# A nanobody at a helix and strand of archaeal prefoldin

A glutamate projected from a helix of the target, an archaeal prefoldin subunit beta, and two loops of a nanobody met around it. The binder was this single antibody domain of 119 residues. All structures and outcomes here were computed, and none came from an assay.

Target sequence: MEMDKETQMEIGKLQMIEQKLQSVIMQKQNFQSNMLEVENAIIELKNAETAYKIVGNIMISSTKDDLNAELKEKKELFEEKIKTLEKQENKLKEDSKVIREKLEKLSPKNE

Starting binder: QVQLVESGGGLVQAGGSLRLSCGASGTLGMIAMMGWYRQASGKQRELVASITSDGSTNYADSVKGRFTISRDNAKNTVYLQMNSLKPEDTAVYYCKAFLRSFTVYLEYWGQGTQVTVSS

A model of the two together, with the target as the first chain:
């Protein structure tokens, strides 16, 4: 059975979209994990005696108020990154749907 | 909330032994280190012994060979076995935990337990 050129092209496009989609989902999952960690740090900071931030391999003393503000800024950044990746994910899913519908209509006619 | 609860302090005669314990609860991050510090009346708080999550230990020179720190990872509990106690060991003993959470390290202290060594 031979696959025609148009079907081969659409399968190739689908494969590239699926690879990109996996990358976007992985990036989103990483930011979601970081978001959970930053939320936990904000909670734990409240009753800590002293806090230090990590810069490379160095611990730097910092006030709890400064760290709380910095952690909340990072949380907002992660929220923004997650929203951007969700938009990319939805777009890729929509593009994949269009190609899958084309492939359905390109059913083989050799009977 | 993170809480450290010490126990095992008391009054003991010189040459005696005590075992302190400290349990950590309410942790969300990873405990990187736990340890014992002591503060005698009118003096600064000083390190007695510490143990890292990988089991590495550190001791003050004044207690080497007499005190042993150990950890029960399943219970998030640290122990200080104090042998051959001297009047100079009389102090309030504080448990410390050092947590890693995201990009920060957080330091927590217990309320302390009194150890009194009589001559």
């Amino acid at each position: 059975m031979e696959m025609d050129k148009e079907t081969q092209m659409e399968i190739g496009k689908l494969q590239m979209i699926e690879q990109k989609l996996q990358s976007v989902i992985m990036q989103k999952q990483n930011f979601q994990s970081n978001m959970l960690e930053v939320e936990n740090a904000i909670i734990e900071l409240k009753n800590a005696e002293t806090a230090y931030k990590i810069v490379g391999n160095i611990m730097i003393s910092s006030t709890k108020d400064d760290l709380n503000a910095e952690l909340k800024e990072k949380k907002e950044l992660f929220e923004e990154k997650i929203k951007t990746l969700e938009k990319q994910e939805n777009k890729l899913k929509e593009d994949s749907k269009v190609i899958r519908e084309k492939l359905e209509k390109l059913s083989p006619k050799n009977e | 909330q993170v809480q450290l609860v010490e126990s095992g302090g008391g009054l003991v005669q010189a040459g005696g032994s005590l075992r302190l314990s400290c349990g950590a609860s309410g942790t969300l991050g990873m405990i990187a280190m736990m340890g014992w510090y002591r503060q005698a009346s009118g003096k600064q708080r000083e390190l007695v012994a510490s143990i890292t999550s990988d089991g590495s230990t550190n001791y003050a020179d004044s207690v080497k060979g007499r005190f042993t720190i150990s950890r029960d990872n399943a219970k998030n509990t640290v122990y200080l076995q104090m042998n051959s106690l001297k009047p100079e060991d009389t102090a309030v003993y504080y448990c410390k935990a050092f947590l890693r959470s995201f990009t920060v390290y957080l330091e927590y202290w217990g309320q302390g337990t009194q150890v009194t060594v009589s001559s």

Numbering runs sequentially along each chain, without an antibody scheme. Residues 34 to 78 below are the target's, and all others the binder's.

The glutamate was Glu44, contacted by the binder's CDR1 and CDR3 loops. CDR3 also paired backbones with a target strand around Tyr52 and reached Leu67, Leu71 and Phe78 on another helix. Each round's swaps were made on the reference, the best design up to then, and compared with it.

## Round 1

Valine 104 to isoleucine and tyrosine 105 to phenylalanine, both in CDR3, were predicted to be beneficial and entered the reference. Ile104 kept the contact with the target's Leu67 and added Ala41, perhaps filling that nonpolar space better. Phe105 retained backbone pairing with Tyr52 and packing against Tyr52 and Met59, though not Ile54. Neither swap could be credited alone.

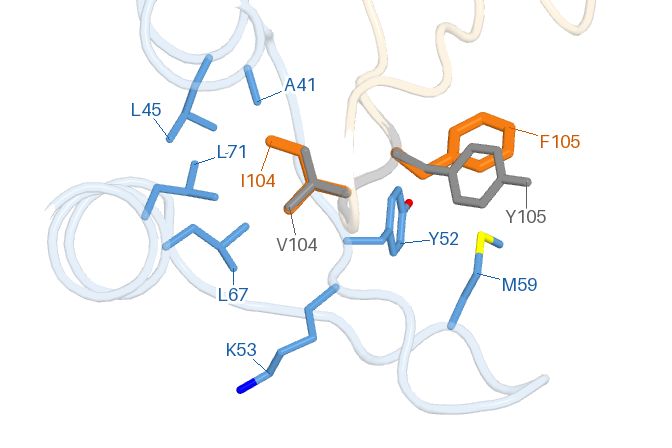
Valine 104 to isoleucine and tyrosine 105 to phenylalanine near Ala41, Tyr52 and Leu67, with old side chains gray, new ones orange and target residues blue. The close-ups each come from a single predicted structure, whose polar contacts are dashed; the description keeps to bonds found in a majority of the models.

## Round 2

Glycine 26 to aspartate in CDR1, with serine 101 to asparagine in CDR3, scored below the reference. Asn101 preserved serine's hydrogen bond to the target's Glu44 and added contact with Asn40. Position 26, previously without a steady partner, now grazed Glu44, so repulsion between like charges may have contributed.

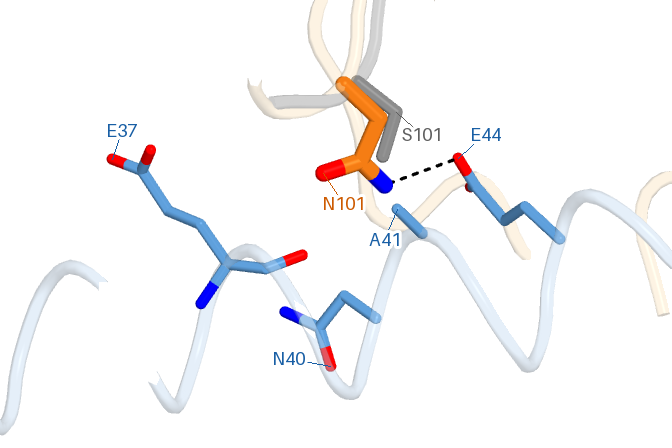
Serine 101 to asparagine beside the target's Asn40, Ala41 and Glu44.

## Round 3

Arginine 100 to alanine and leucine 106 to tryptophan brought a large predicted loss. The complex could not be modelled reliably. Arg100 had only brushed the target, whereas Leu106 had nestled among Glu44, Leu45, Ala48 and Ala51, a recess probably too tight for tryptophan.

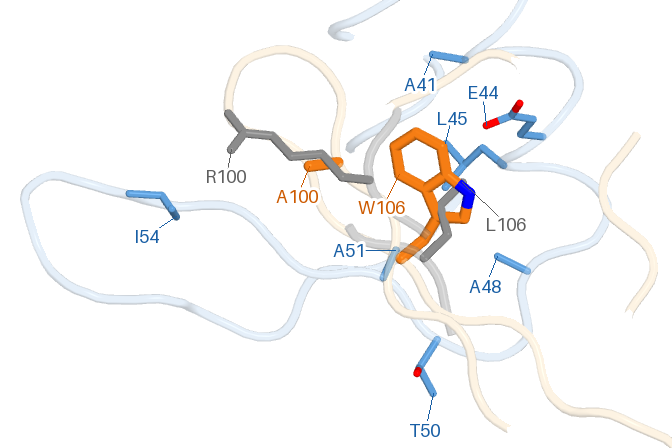
Leucine 106 to tryptophan and arginine 100 to alanine, with the target's Leu45, Ala51 and Ile54.

## Round 4

Leucine 28 to isoleucine and tyrosine 108 to glutamine were predicted to be strongly deleterious. The binder's placement became uncertain. Leu28 had rested on the target's Asn40, Ile43 and Glu44, while Tyr108 had covered Asn47 and Ala48 and hydrogen-bonded to the Glu44 backbone. Either altered branching or the missing ring could have spoiled the fit.

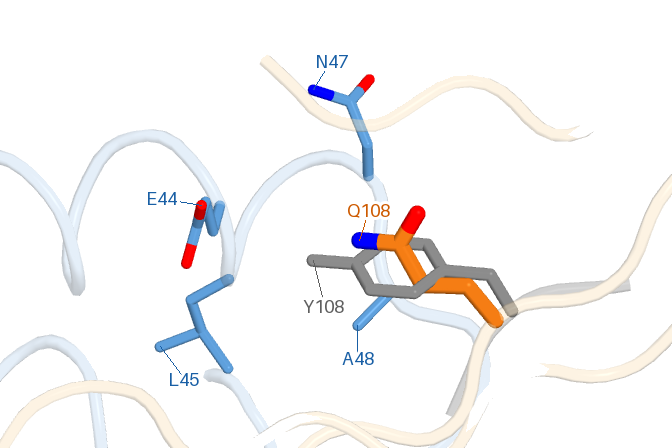
Tyrosine 108 to glutamine near the target's Glu44, Asn47 and Ala48.

## Round 5

With phenylalanine 102 to tyrosine and isoleucine 104 to proline, the design scored far below the reference. No dependable binding mode emerged. Phe102 had lain between the target's helices, and Ile104 against Ala41 and Leu67. Proline restricts the backbone and lacks an amide hydrogen, so it may have distorted CDR3 beside the strand pairing.

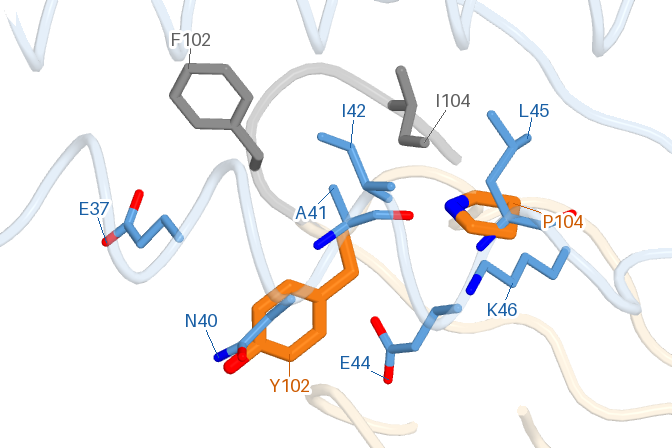
Phenylalanine 102 to tyrosine and isoleucine 104 to proline, overlaid on the earlier pose near the target's Glu37, Ala41 and Leu45.

## Round 6

Glycine 29 to tyrosine and phenylalanine 105 to proline produced a large predicted loss. The model gave no trustworthy arrangement. Both original residues had formed backbone hydrogen bonds, Gly29 to the target's Glu44 and Phe105 to Tyr52. Proline cannot donate such a bond, and tyrosine may have crowded CDR1.

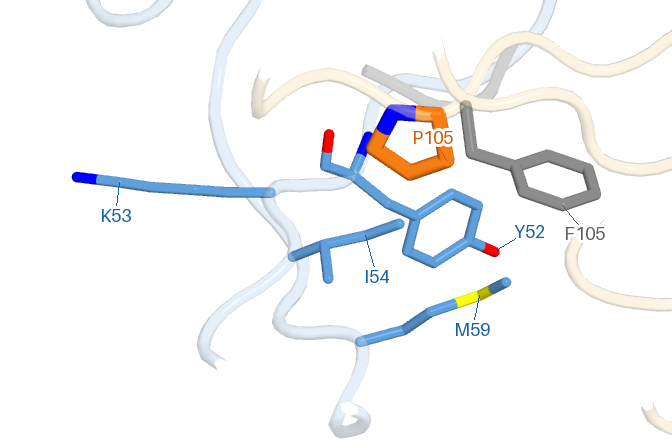
Phenylalanine 105 to proline beside the target's Tyr52, Ile54 and Met59.

## Round 7

Leucine 99 to tyrosine and serine 101 to threonine scored far below the reference. The binder found no convincing position. Leu99 had leaned on the target's Glu44 and Ser101 had hydrogen-bonded to it. Threonine keeps the hydroxyl, but both swaps added bulk where room was possibly scarce.

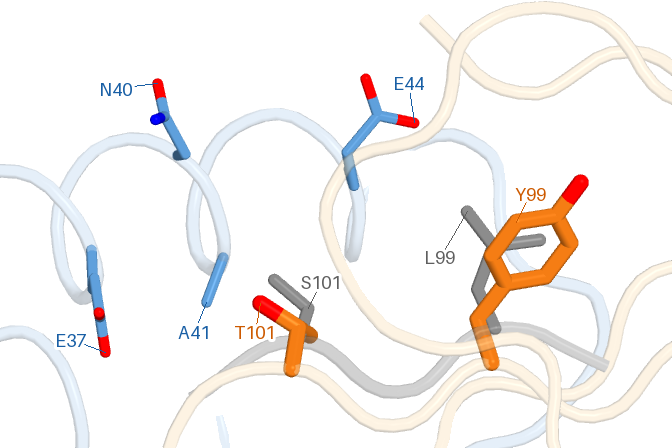
Serine 101 to threonine and leucine 99 to tyrosine around the target's Ala41 and Glu44.

## Round 8

Threonine 27 to arginine, leucine 28 to lysine and leucine 99 to asparagine were predicted to be highly deleterious. The geometry remained unresolved. Thr27 had made only glancing contact, but both leucines had packed against the target's Glu44. Nearby positive charge apparently could not replace that nonpolar cover.

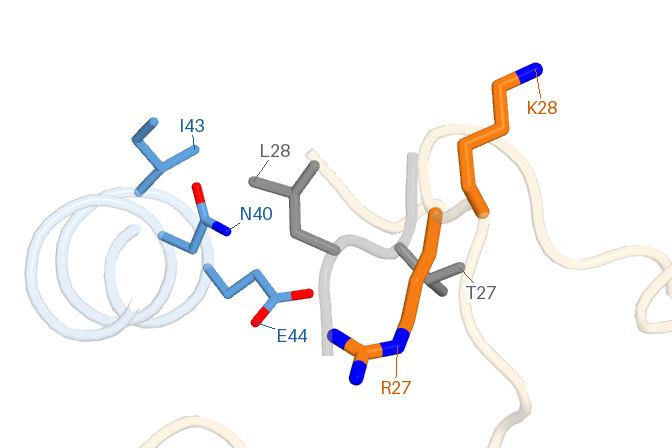
Leucine 28 to lysine and threonine 27 to arginine, overlaid on the earlier pose by the target's Asn40, Ile43 and Glu44.

## Round 9

Phenylalanine 105 to isoleucine and tyrosine 108 to isoleucine gave a predicted loss. Ile105 maintained the strand pairing and packing, even adding the target's Ile54. Ile108 kept only Ala48, giving up Asn47 and the bond to the Glu44 backbone. The binder's N-terminus also left Asn47, and Ser101 lost its hydrogen bond. These changes pointed toward position 108.

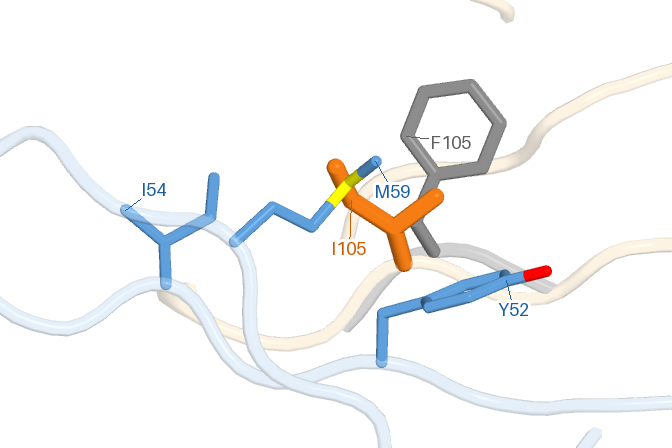
Phenylalanine 105 to isoleucine against the target's Tyr52, Ile54 and Met59.

## Round 10

Leucine 28 to phenylalanine and phenylalanine 102 to tyrosine scored above the reference and were carried forward. Phe28 kept leucine's partners, perhaps covering the target helix more broadly, and the binder's Val2 gained contact with Glu44. Tyr102 stayed against Glu37, Val38, Leu71 and Lys74 but lost Phe78. Its tolerance here made proline the likelier cause in round 5.

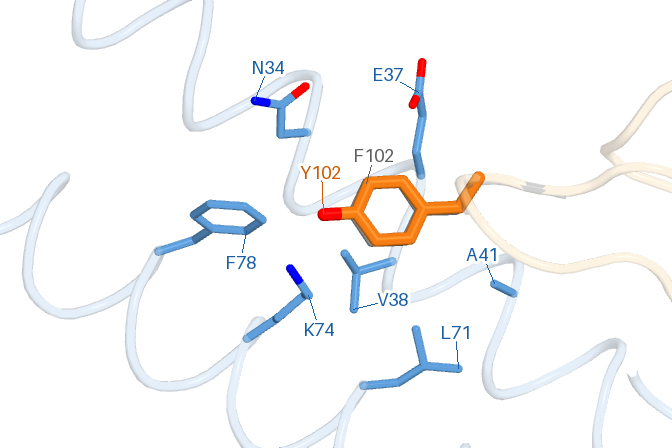
Phenylalanine 102 to tyrosine among the target's Val38, Leu71, Lys74 and Phe78.

## Round 11

Glycine 26 to asparagine and phenylalanine 28 to proline were predicted to be severely deleterious. No credible complex was obtained. Gly26 had been peripheral, but Phe28 had supplied both packing and a backbone hydrogen bond to the target's Glu44, and proline plausibly compromised both.

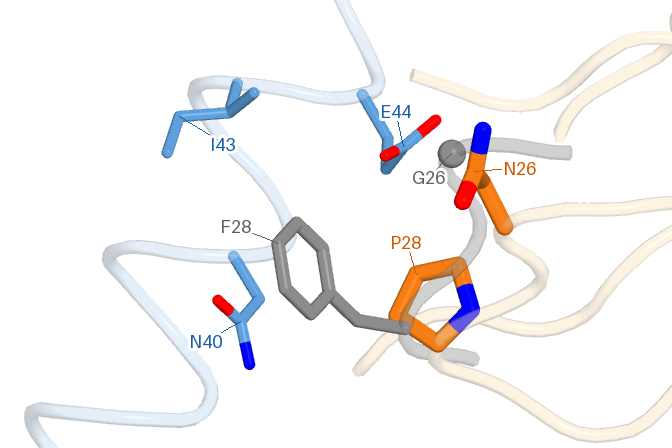
Phenylalanine 28 to proline and glycine 26 to asparagine near the target's Asn40, Ile43 and Glu44.

## Round 12

Alanine 32 to isoleucine, arginine 100 to lysine and tyrosine 102 to phenylalanine yielded a predicted gain, and this design became the reference. Phe102 recovered the target's Phe78, Ile104 reached Leu45, and Glu107 hydrogen-bonded to Tyr52. Lys100 lost arginine's contact with Ile54, and position 32 still had no steady partner. Better nonpolar packing was a possible explanation, though no swap was isolated.

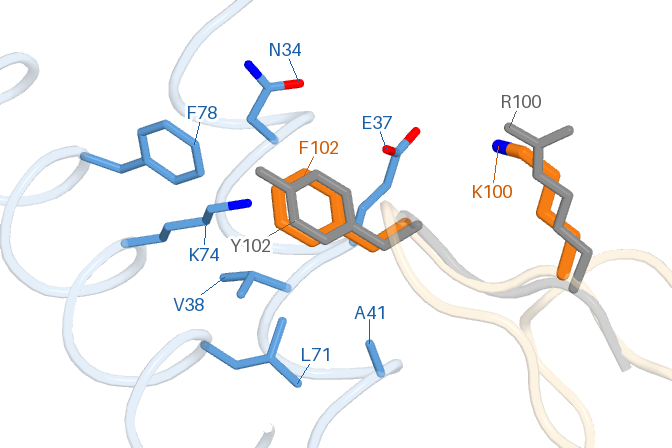
Tyrosine 102 to phenylalanine and arginine 100 to lysine, with the target's Val38, Leu71 and Phe78.

## Round 13

Serine 101 to arginine and glutamate 107 to methionine scored far below the reference. Arg101 lay across the target's Asn40, Ala41 and Glu44 without serine's hydrogen bond, and the binder's Phe28 lost its packing on that helix. Met107 retained backbone pairing with Glu49 and Thr50, but neither the packing on Thr50 nor the bond to Tyr52.

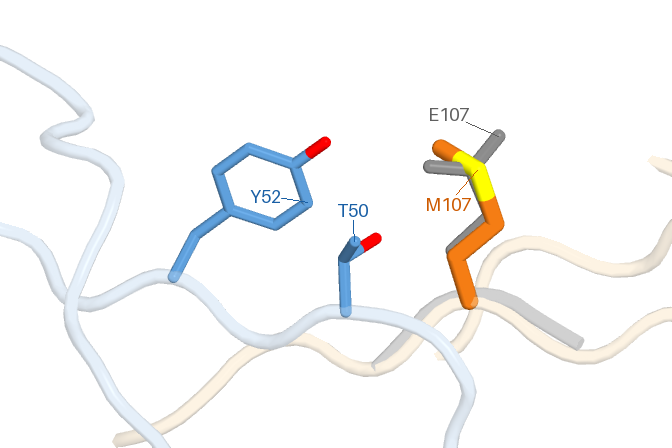
Glutamate 107 to methionine beside the target's Thr50 and Tyr52.

## Round 14

Phenylalanine 98 to lysine and serine 101 to arginine led to a large predicted loss. Lys98 exchanged packing on the target's Tyr52 and Met59 for a hydrogen bond to Tyr52. Arg101 formed salt bridges with Glu37 and Glu44, yet Phe28 again lost its packing. The repetition suggested that arginine displaced the ring from the helix.

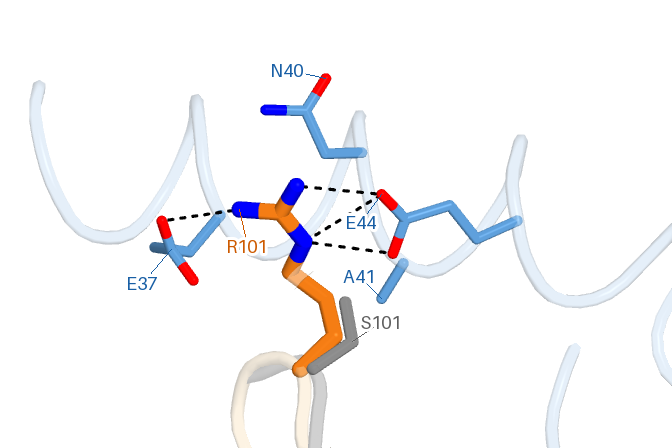
Serine 101 to arginine near the target's Glu37, Asn40 and Glu44.

## Round 15

Glycine 26 to tyrosine, phenylalanine 28 to asparagine and tyrosine 108 to phenylalanine were predicted to be deleterious. Tyr26 found no lasting partner, and Asn28 touched only the target's Asn40. Phe108 still covered Asn47 and Ala48 but lacked the hydroxyl for bonding to the Glu44 backbone. Gly29 and Leu99 also released Glu44, and new hydrogen bonds from Gln1, Val2 and Thr27 apparently did not compensate.

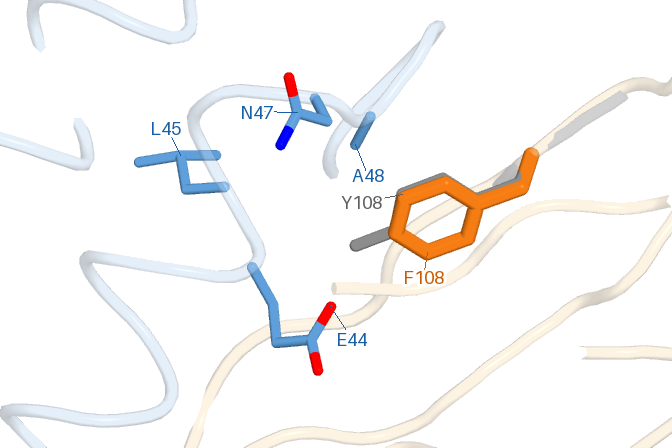
Tyrosine 108 to phenylalanine by the target's Glu44, Asn47 and Ala48.

## Round 16

Phenylalanine 28 to isoleucine, phenylalanine 102 to isoleucine and phenylalanine 105 to tyrosine scored far below the reference. The binding mode was again uncertain. Tyr105 had been accommodated in the starting design, so suspicion fell on the isoleucines, which replaced flat rings against the target's helices with shorter, branched side chains.

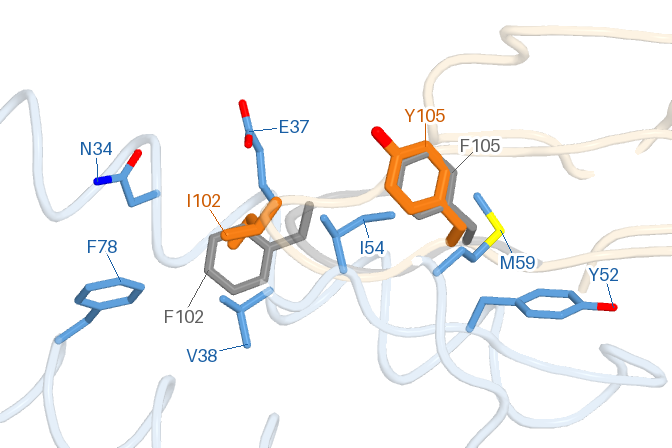
Phenylalanine 102 to isoleucine and phenylalanine 105 to tyrosine, with the target's Val38, Tyr52, Met59 and Phe78.

## What the predictions favor

The best design came from round 12 and differed from the start by Phe28, Ile32, Lys100, Ile104 and Phe105. It scored far above the start, although its modelled interface carried only moderate confidence.

Final binder: QVQLVESGGGLVQAGGSLRLSCGASGTFGMIIMMGWYRQASGKQRELVASITSDGSTNYADSVKGRFTISRDNAKNTVYLQMNSLKPEDTAVYYCKAFLKSFTIFLEYWGQGTQVTVSS

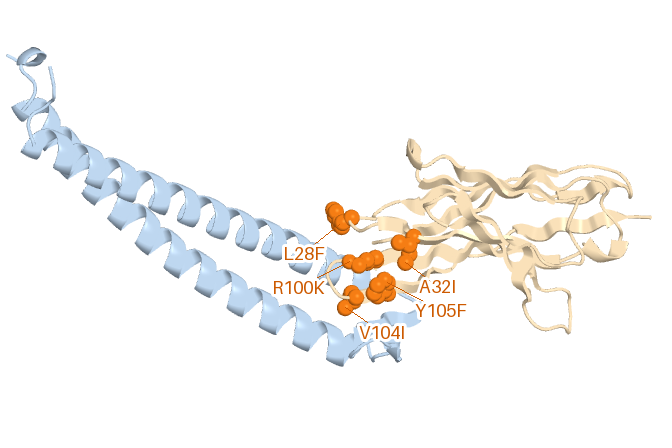
The final complex, with the target pale blue, the binder pale orange and side chains that differ from the start as orange spheres.

Since swaps were always combined, individual preferences remain inferences. Around the target's Glu44, the predictions favored a close fit: phenylalanine or leucine at binder position 28, glycine at 29, leucine at 99, a small hydrogen-bonding serine at 101, and tyrosine's ring and hydroxyl at 108.

Along the target's strand, they favored backbone pairing through 105 and 107, with aromatic rings at 98 and 105 over Tyr52 and Met59, and glutamate at 107. Against the helices, they favored an aromatic ring at 102 and aliphatic side chains at 104 and 106.

The features to avoid were proline at 28, 104 or 105, polar or beta-branched residues at 28, extra bulk at 101 or 106, and positive charges that approached the target's glutamates at the expense of packing.